# Edits to a 66-residue minibinder against a Streptomyces anti-sigma factor antagonist

The target was an anti-sigma factor antagonist from Streptomyces.

Target sequence: MLRMTSVRGKVRLDQQERVAVITPFGDVDLHNLADVEEVFAQVLSDTSTDATLLDLSEVTFADSTFLNQLIQMLSDHTSLARPLVLTGPLQSAVRRLLEITGIDTVLPLADTAHEGLQQLRTVDISATRGHTPAAGI

Starting binder sequence: NPIYEYSAKELIRILLKPVRRRKRILREELEARRRKGISGEETEDIKNIYRLLEDFEKQLEKLLAR

Computed backbone of the complex, before any changes:
């Protein structure tokens, strides 16, 4: 898709090689819910990318609306076996939100977008990144 | 690691446990404040965090049921 550097509402969509880079900025709330949902859907349908980086460093405020979308995004990426990394550095309101919900303990958060891109390069994006773990007991 | 090694349902189950624990802790704090007659902005902030966790828990349970 050649509309790689698009800005819609408070969400920027870029592409770095085969990585979709989503950069929401400012307040992420009900006012821009549709824009965020549209970008997430566009990325999942785009065959020119095979991994996603969500850059949270420019988000100044987020609420439960963004959390709900984030969980849906995580679930969709897991179902499609599509790599996803979240990146900081987080501003304080966003860090608190992720800490309160526990999301920070279960997902890799790279310190910067650069580190996130490096992590995605070390993953086998093309076919298998490993397997779904067997049930642990 | 930036990549999930779990199914979507396993990830949701991993998130639910700490969410429910934190809800319980906040509920107990709110009950203690009520017994002591403590109100004000800090207590309202705790109520808002509790509601956030309630909404998040409901969303996780909805996703898990799909």
């Amino acid at each position: 898709m050649l509309r790689m550097t698009s800005v819609r509402g408070k969400v920027r969509l870029d592409q770095q090689e085969r990585v979709a880079v989503i950069t929401p900025f400012g307040d992420v709330d009900l006012h821009n819910l549709a824009d965020v949902e549209e970008v997430f859907a566009q990325v999942l349908s785009d065959t020119s990318t095979d991994a996603t980086l969500l850059d949270l460093s420019e988000v100044t405020f987020a609420d439960s609306t963004f959390l709900n979308q984030l969980i849906q995004m995580l679930s969709d990426h897991t179902s499609l076996a599509r790599p996803l990394v979240l990146t900081g550095p987080l501003q304080s309101a966003v860090r608190r939100l992720l800490e309160i919900t526990g999301i920070d303990t279960v997902l890799p958060l790279a310190d910067t977008a650069h580190e996130g891109l490096q992590q995605l390069r070390t993953v086998d994006i093309s076919a298998t990144r490993g397997h779904t773990p067997a049930a642990g007991i | 690691n930036p990549i999930y090694e779990y199914s979507a349902k396993e990830l949701i189950r991993i998130l639910l446990k700490p969410v429910r624990r934190r809800k319980r802790i906040l509920r107990e704090e709110l009950e203690a404040r009520r017994r002591k007659g403590i109100s004000g902005e800090e207590t309202e902030d705790i109520k808002n965090i509790y509601r956030l966790l309630e909404d998040f828990e409901k969303q996780l349970e909805k996703l898990l049921a799909r």

All structures and binding effects described here were computed, not measured, and should be read as predictions.

## 1. L52N

For the binder carrying L52N, predicted association with the target was strongly disfavored relative to the parent, here the starting design. Leu52, on binder helix 2, had packed against target Leu97, whereas the variant could not be placed reliably on the target. Asparagine is close to leucine in size, so the likely problem was burying a polar amide against a hydrophobic surface.

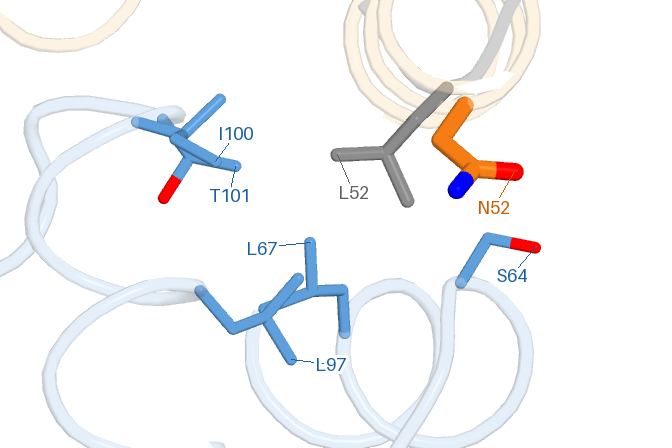
L52N overlaid on the parent's pose, with the old side chain in gray, the new one in orange and target residues, including Leu67, Leu97 and Ile100, in blue. Here and below, any dashes link polar atoms that lie close in one sampled model; the text goes by what most predictions agree on, which may be fewer bonds.

## 2. I14L

For I14L, the predicted outcome was essentially no change in affinity. Ile14, on binder helix 1, had only grazed target Val106, and leucine made no lasting contact. Exchanging similar side chains at the rim apparently mattered little, and the parent was retained.

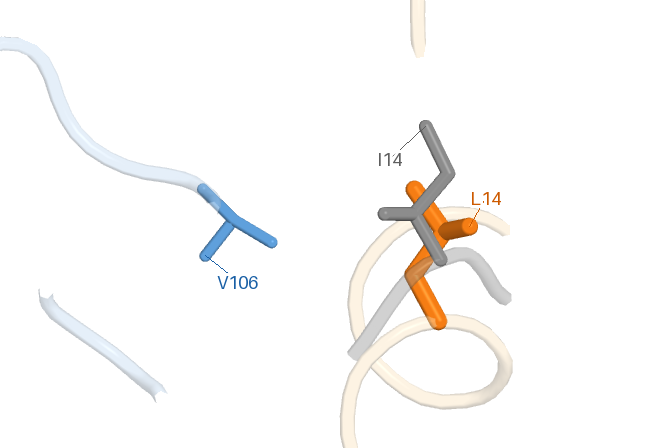
I14L beside target Val106.

## 3. P2L

When P2L was applied, modeled binding stayed flat. Pro2, at the start of binder helix 1, had no stable partner, while leucine reached target Val85, Pro108 and Gln119. This added packing brought no evident benefit, and the edit was not kept.

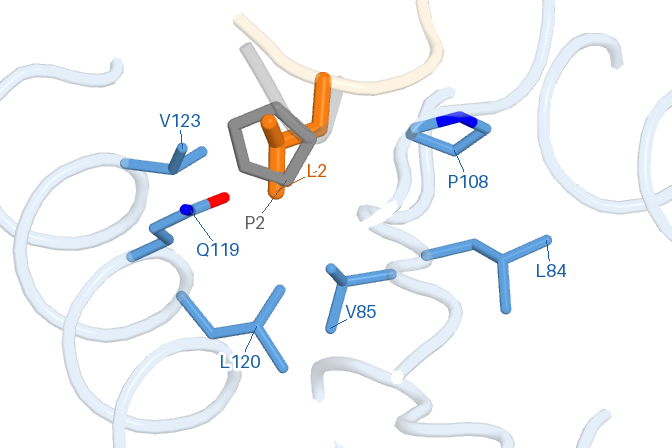
P2L with target residues including Val85, Pro108 and Gln119.

## 4. L53M

The effect of L53M was to reduce predicted binding. Leu53, on binder helix 2, had rested against target Ile100 and Thr101, and the variant had no well-defined binding mode. Methionine is also hydrophobic, but longer and more flexible, which suggested that shape mattered here. Leucine was retained.

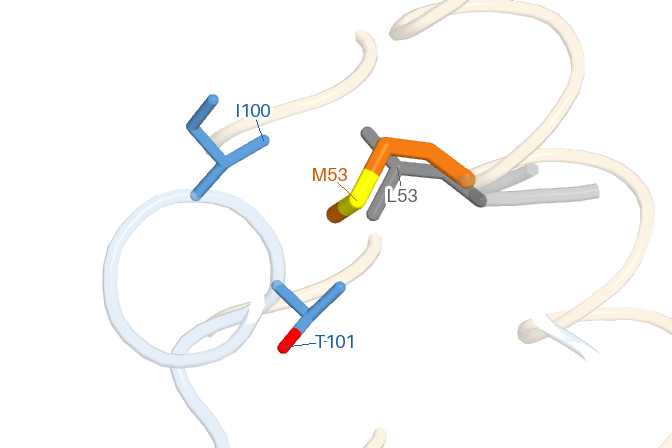
L53M beside target Ile100 and Thr101.

## 5. L15W and R22I

With L15W and R22I, both on helix 1, computed association was far less favorable than for the parent. Binder Leu15 had packed against target Ile103 and Val106, while binder Arg22 had lain against target Ile100 and hydrogen-bonded to the backbone of Glu99 and Ile100. The variant gave no dependable complex and was dropped. Tryptophan may have been too bulky, and an isoleucine side chain cannot donate hydrogen bonds, but the two effects could not be separated.

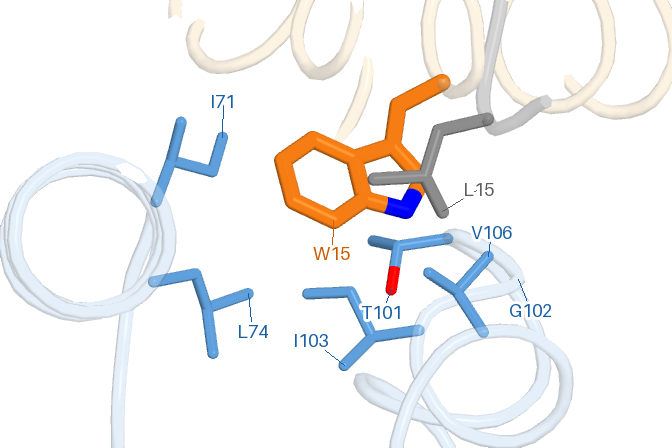
L15W among target residues including Ile71, Ile103 and Val106.

## 6. S7Q and L11H

For S7Q with L11H, the predicted outcome was a loss of affinity. On binder helix 1, Ser7 had only brushed target Thr78, whereas Leu11 had packed against target Val106 and Leu107. The variant's placement was uncertain. A polar imidazole plausibly suited that hydrophobic patch poorly, although neither edit was tested alone. Both were discarded.

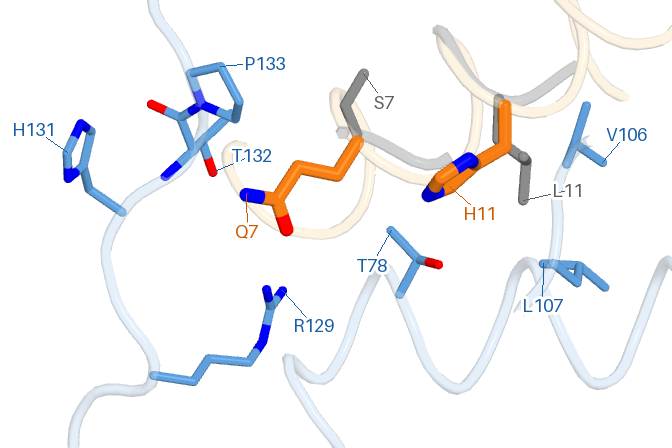
S7Q and L11H overlaid on the parent's pose, near target Thr78, Val106 and Leu107.

## 7. L15T

When L15T was introduced, expected binding went down. Binder Leu15 had packed against target Ile103 and Val106, and no reliable arrangement emerged with threonine. This shorter, polar, β-branched residue probably filled the space less well and may also have weakened helix 1. The parent was unchanged.

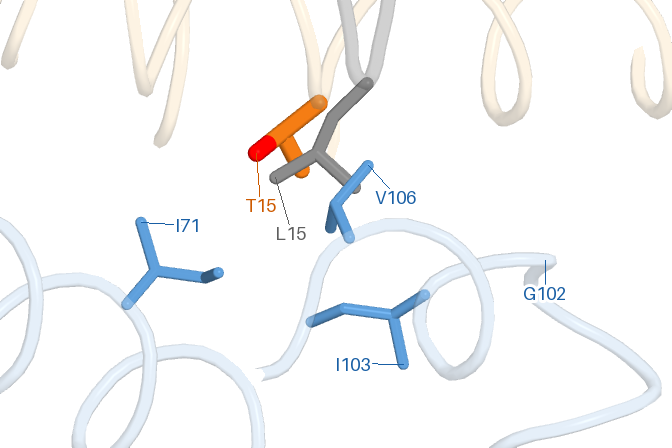
L15T with target Ile71, Gly102, Ile103 and Val106.

## 8. R22K

What R22K did was boost predicted binding. Like arginine, Lys22 on binder helix 1 hydrogen-bonded to the backbone of target Glu99 and Ile100, though it no longer packed against Ile100. These residues lie near the end of a target helix, where exposed carbonyls generally welcome a positively charged donor. The contacts did not explain why lysine did better. This variant became the parent.

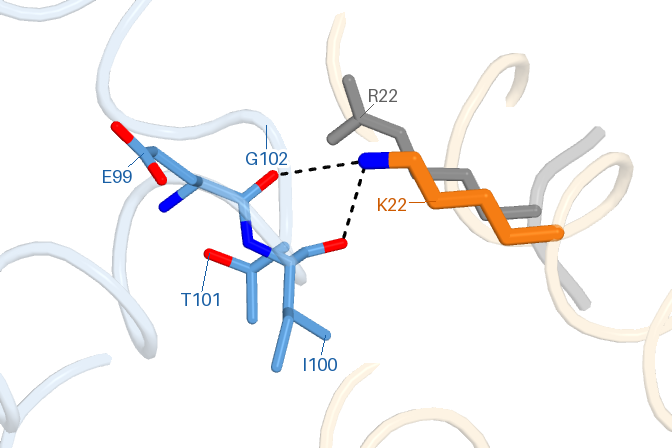
R22K beside target Glu99, Ile100, Thr101 and Gly102.

## 9. Y4K

For the binder carrying Y4K, modeled association was on par with the parent. Tyr4, on binder helix 1, had made a backbone hydrogen bond to target Thr78, while lysine found no persistent partner. Elsewhere, binder Ile3 gained contact with target Pro108, and binder Leu15 with target Gly102, perhaps offsetting the loss. The edit was not carried forward.

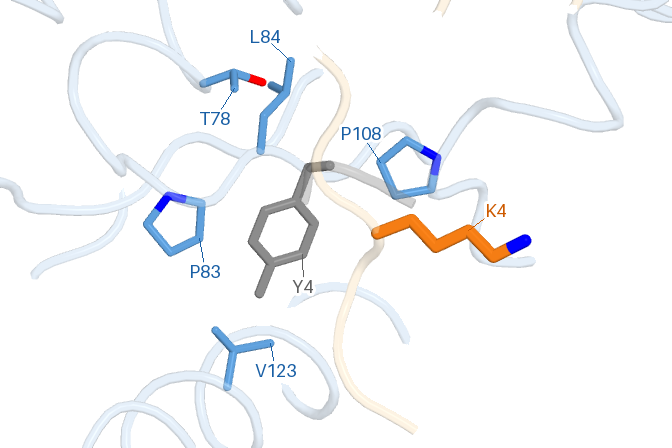
Y4K with target residues including Thr78, Pro83 and Pro108.

## 10. S7Q and Q59I

For S7Q with Q59I, the prediction was a gain of affinity. Binder Gln7, like serine, only skimmed target Thr78. On binder helix 2, Gln59 had packed against target Asn68 alone, whereas Ile59 also reached Leu67 and Ile71. Binder Tyr4, Ala8 and Leu15 gained contacts with target Ala81, Thr78 and Gly102, respectively, and binder Lys22 lost its hydrogen bond to target Glu99.

Wider hydrophobic packing at position 59 was the likeliest explanation, although the pairing left this unproven. Both edits entered the parent.

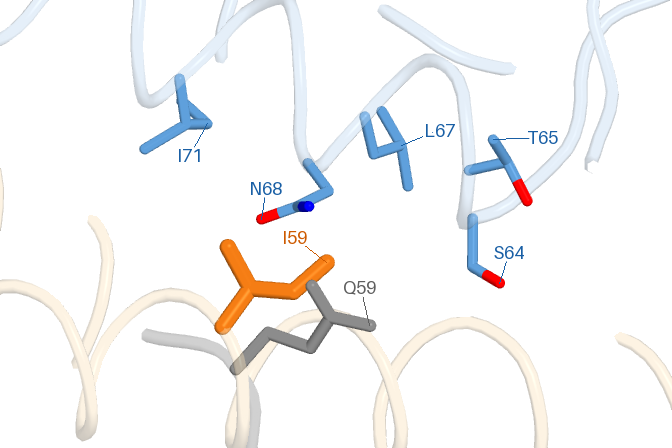
Q59I with target residues including Leu67, Asn68 and Ile71.

## 11. Y4D

When Y4D was applied, predicted binding fell sharply. In this parent, binder Tyr4 had lain against target Ser79 and Ala81, where a helix gives way to a loop. The variant could not be positioned with confidence and was rejected. Since lysine had been tolerated, albeit in an earlier parent, aspartate's negative charge or short reach may have mattered more than loss of the ring.

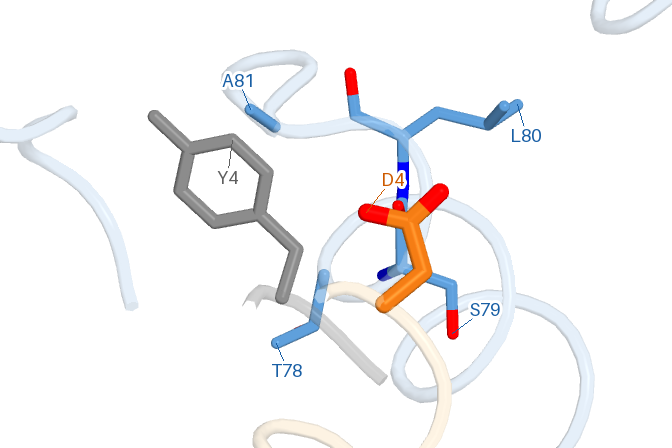
Y4D overlaid on the parent's pose, beside target Thr78, Ser79, Leu80 and Ala81.

## 12. L11A and L53Y

Together, L11A and L53Y reduced computed binding. Binder Leu11 had packed against target Val106, but Ala11 made only glancing contact with target Thr78. Binder Leu53 had rested on target Ile100, whereas Tyr53 packed against Ile103 and hydrogen-bonded to the backbone of Thr101, Gly102 and Ile103.

The binder also sat differently on the target, so these bonds were not simple additions to the old interface. Shrinking one leucine while enlarging another may have spoiled the fit, and neither edit was kept.

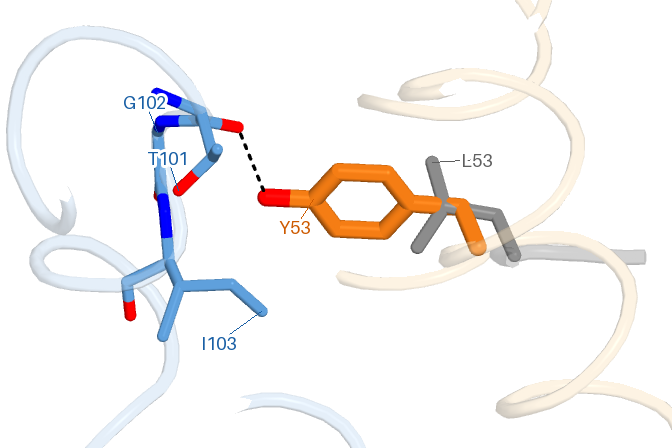
L53Y beside target Thr101, Gly102 and Ile103, with the parent overlaid on the variant's pose.

## 13. E5T and L52N

With E5T and L52N, predicted association was strongly disfavored relative to the parent. Glu5, on binder helix 1, had scarcely met target Ser79, while binder Leu52 had packed against target Ser64, Leu67 and Leu97. No trustworthy pose emerged, and the pair was dropped. L52N alone had already caused a large predicted loss, so it probably accounted for this one.

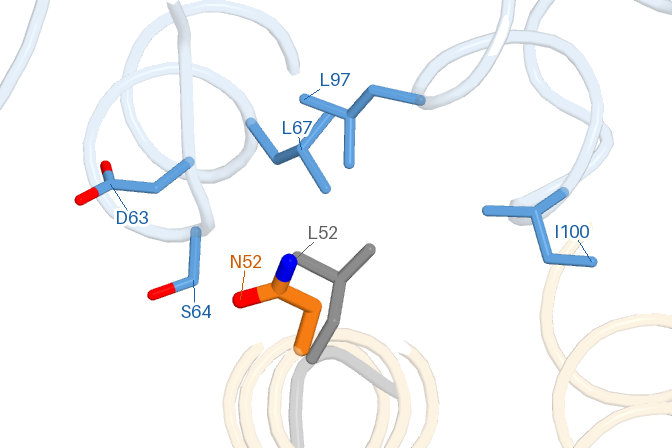
L52N among target residues including Ser64, Leu67 and Leu97.

## 14. K22V and D55H

For K22V with D55H, the predicted outcome was a large loss of affinity. Binder Lys22 had hydrogen-bonded to the backbone of target Ile100, and Asp55, on binder helix 2, had both touched and hydrogen-bonded to target Ser64. The variant's binding mode was unresolved. Valine lacks a side-chain donor and histidine differs from aspartate in size and charge, so either edit could have contributed. The parent was retained.

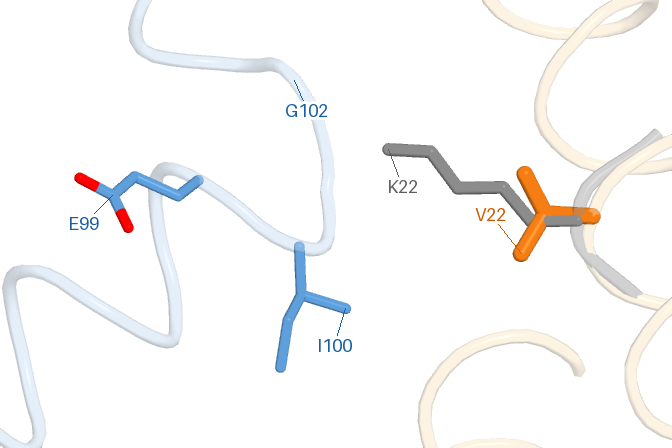
K22V overlaid on the parent's pose, near target Glu99, Ile100 and Gly102.

## 15. A8S and D55N

When A8S and D55N were applied, modeled binding went down. Ala8, on binder helix 1, had packed against target Ser75 and Thr78, and serine kept only the latter contact. Binder Asn55 lost aspartate's hydrogen bond to target Ser64 and hardly reached that residue. Binder Tyr4 gained contact with target Pro83, while binder Ile59 lost target Leu67. Added polarity at position 8, a weaker acceptor at 55, or both may have been responsible. Neither edit was kept.

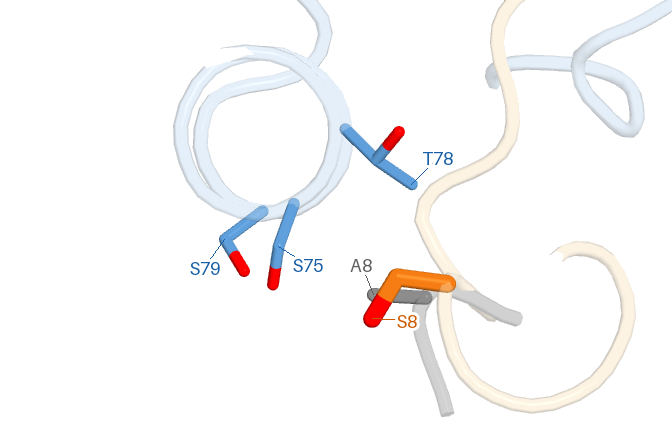
A8S beside target Ser75, Thr78 and Ser79.

## 16. I49T and L53V

The combined effect of I49T and L53V was to reduce predicted binding greatly. Ile49 and Leu53, one turn apart on binder helix 2, had both packed against target Ile100. The variant lacked a reliable pose and was set aside. Both replacements were smaller, and threonine more polar, so they probably covered Ile100 poorly.

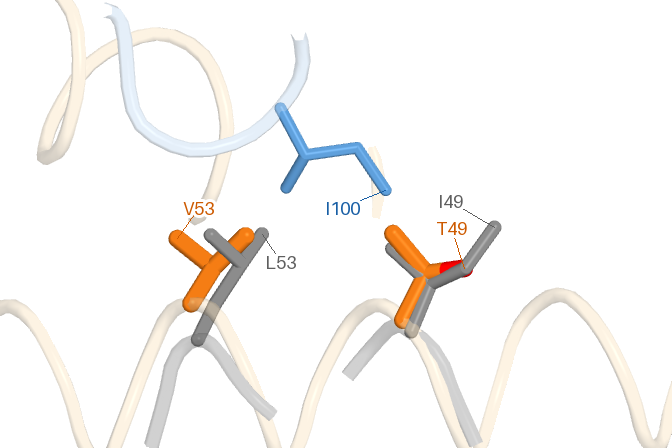
I49T and L53V beside target Ile100.

## 17. E5P and I59Q

For the binder carrying E5P and I59Q, computed association was less favorable than for the parent. Binder position 5 remained peripheral, grazing target Thr78 instead of Ser79. Binder Gln59 kept contact with target Asn68 and hydrogen-bonded to it, but gave up isoleucine's packing against Leu67 and Ile71. Binder Tyr4 and Asp55 also lost packing against target Ala81 and Ser64, respectively.

This was consistent with a hydrophobic preference at position 59, although proline could also have disturbed helix 1. The parent stayed as it was.

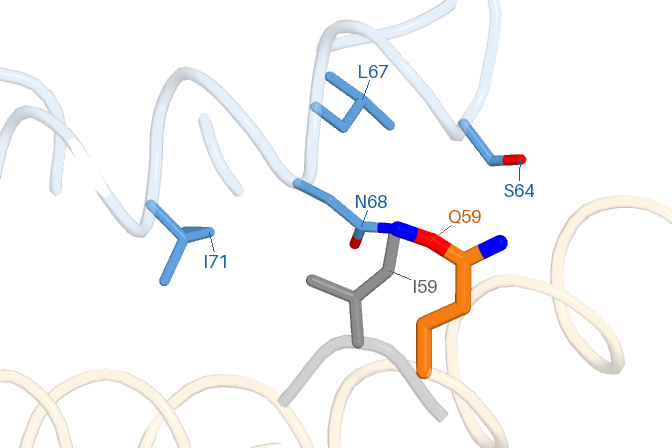
I59Q with target Ser64, Leu67, Asn68 and Ile71.

## 18. L63H

For L63H, the predicted outcome was a gain of affinity. Leu63, near the end of binder helix 2, had packed against target Ile71 and Gln72. Histidine preserved both contacts and added a hydrogen bond to target Asn68, while binder Leu52 gained contact with target Ile100. The imidazole probably suited this partly polar edge because it could pack and hydrogen-bond at once. The edit was kept.

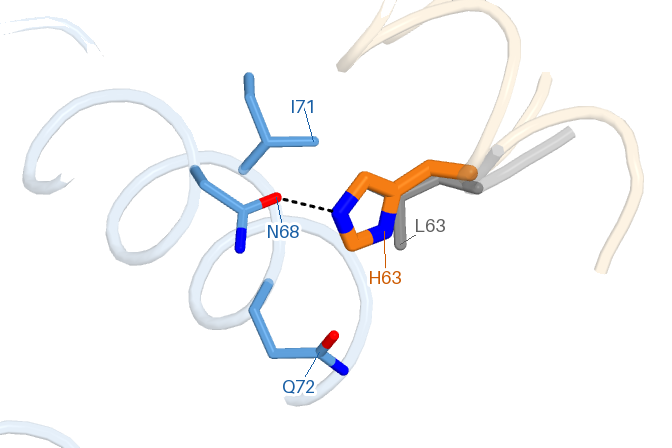
L63H beside target Asn68, Ile71 and Gln72.

## Final design and the target's preferences

The best design overall was variant 18, which carried S7Q, R22K, Q59I and L63H. Its predicted binding was far better than that of the starting design, and its interface was modeled with confidence.

Final binder sequence: NPIYEYQAKELIRILLKPVRRKKRILREELEARRRKGISGEETEDIKNIYRLLEDFEKILEKHLAR

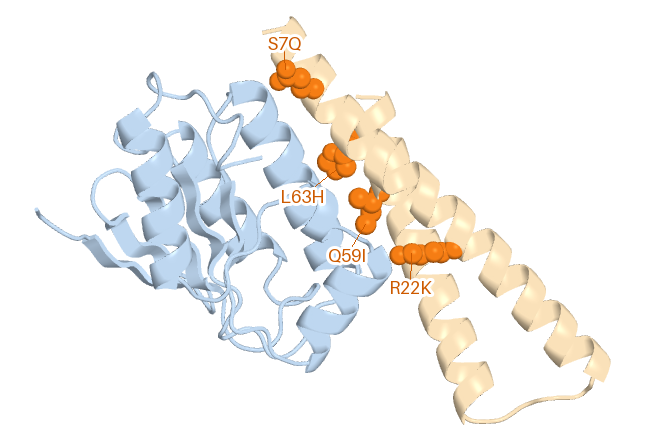
The final complex, with the target in pale blue, the binder in pale orange and the side chains changed by S7Q, R22K, Q59I and L63H as orange spheres.

The predictions favored two binder helices covering a hydrophobic patch on the target. From helix 1, Leu11 met target Leu74 and Val106, and Leu15 met target Gly102, Ile103 and Val106. From helix 2, Ile49, Leu52 and Leu53 gathered around target Ile100, with Leu52 also reaching target Leu67 and Leu97, while Ile59 extended the packing to target Ile71. Medium-sized aliphatic side chains appeared to suit these positions. Binder Ile12, Phe56 and Leu60 also contacted target Ile71, with Phe56 spanning to Leu67, Thr101 and Ile103, but these were never varied.

Around this core, the models favored hydrogen-bond partners: lysine at binder position 22 for the backbone of target Ile100, and histidine at 63 for target Asn68. They also supported keeping binder Ala8 and Asp55, although that evidence came only from paired edits. Binder positions 2 and 14 tolerated leucine, and position 4 tolerated lysine, without predicted benefit.

The predictions argued against polar residues in the core, most clearly Asn52 and Thr15, and against methionine at 53 or aspartate at 4. Paired edits that resized core side chains or removed the donor at 22 also fared poorly. New hydrogen bonds were not sufficient in themselves: they accompanied a predicted gain when the existing packing survived, and predicted losses when it did not.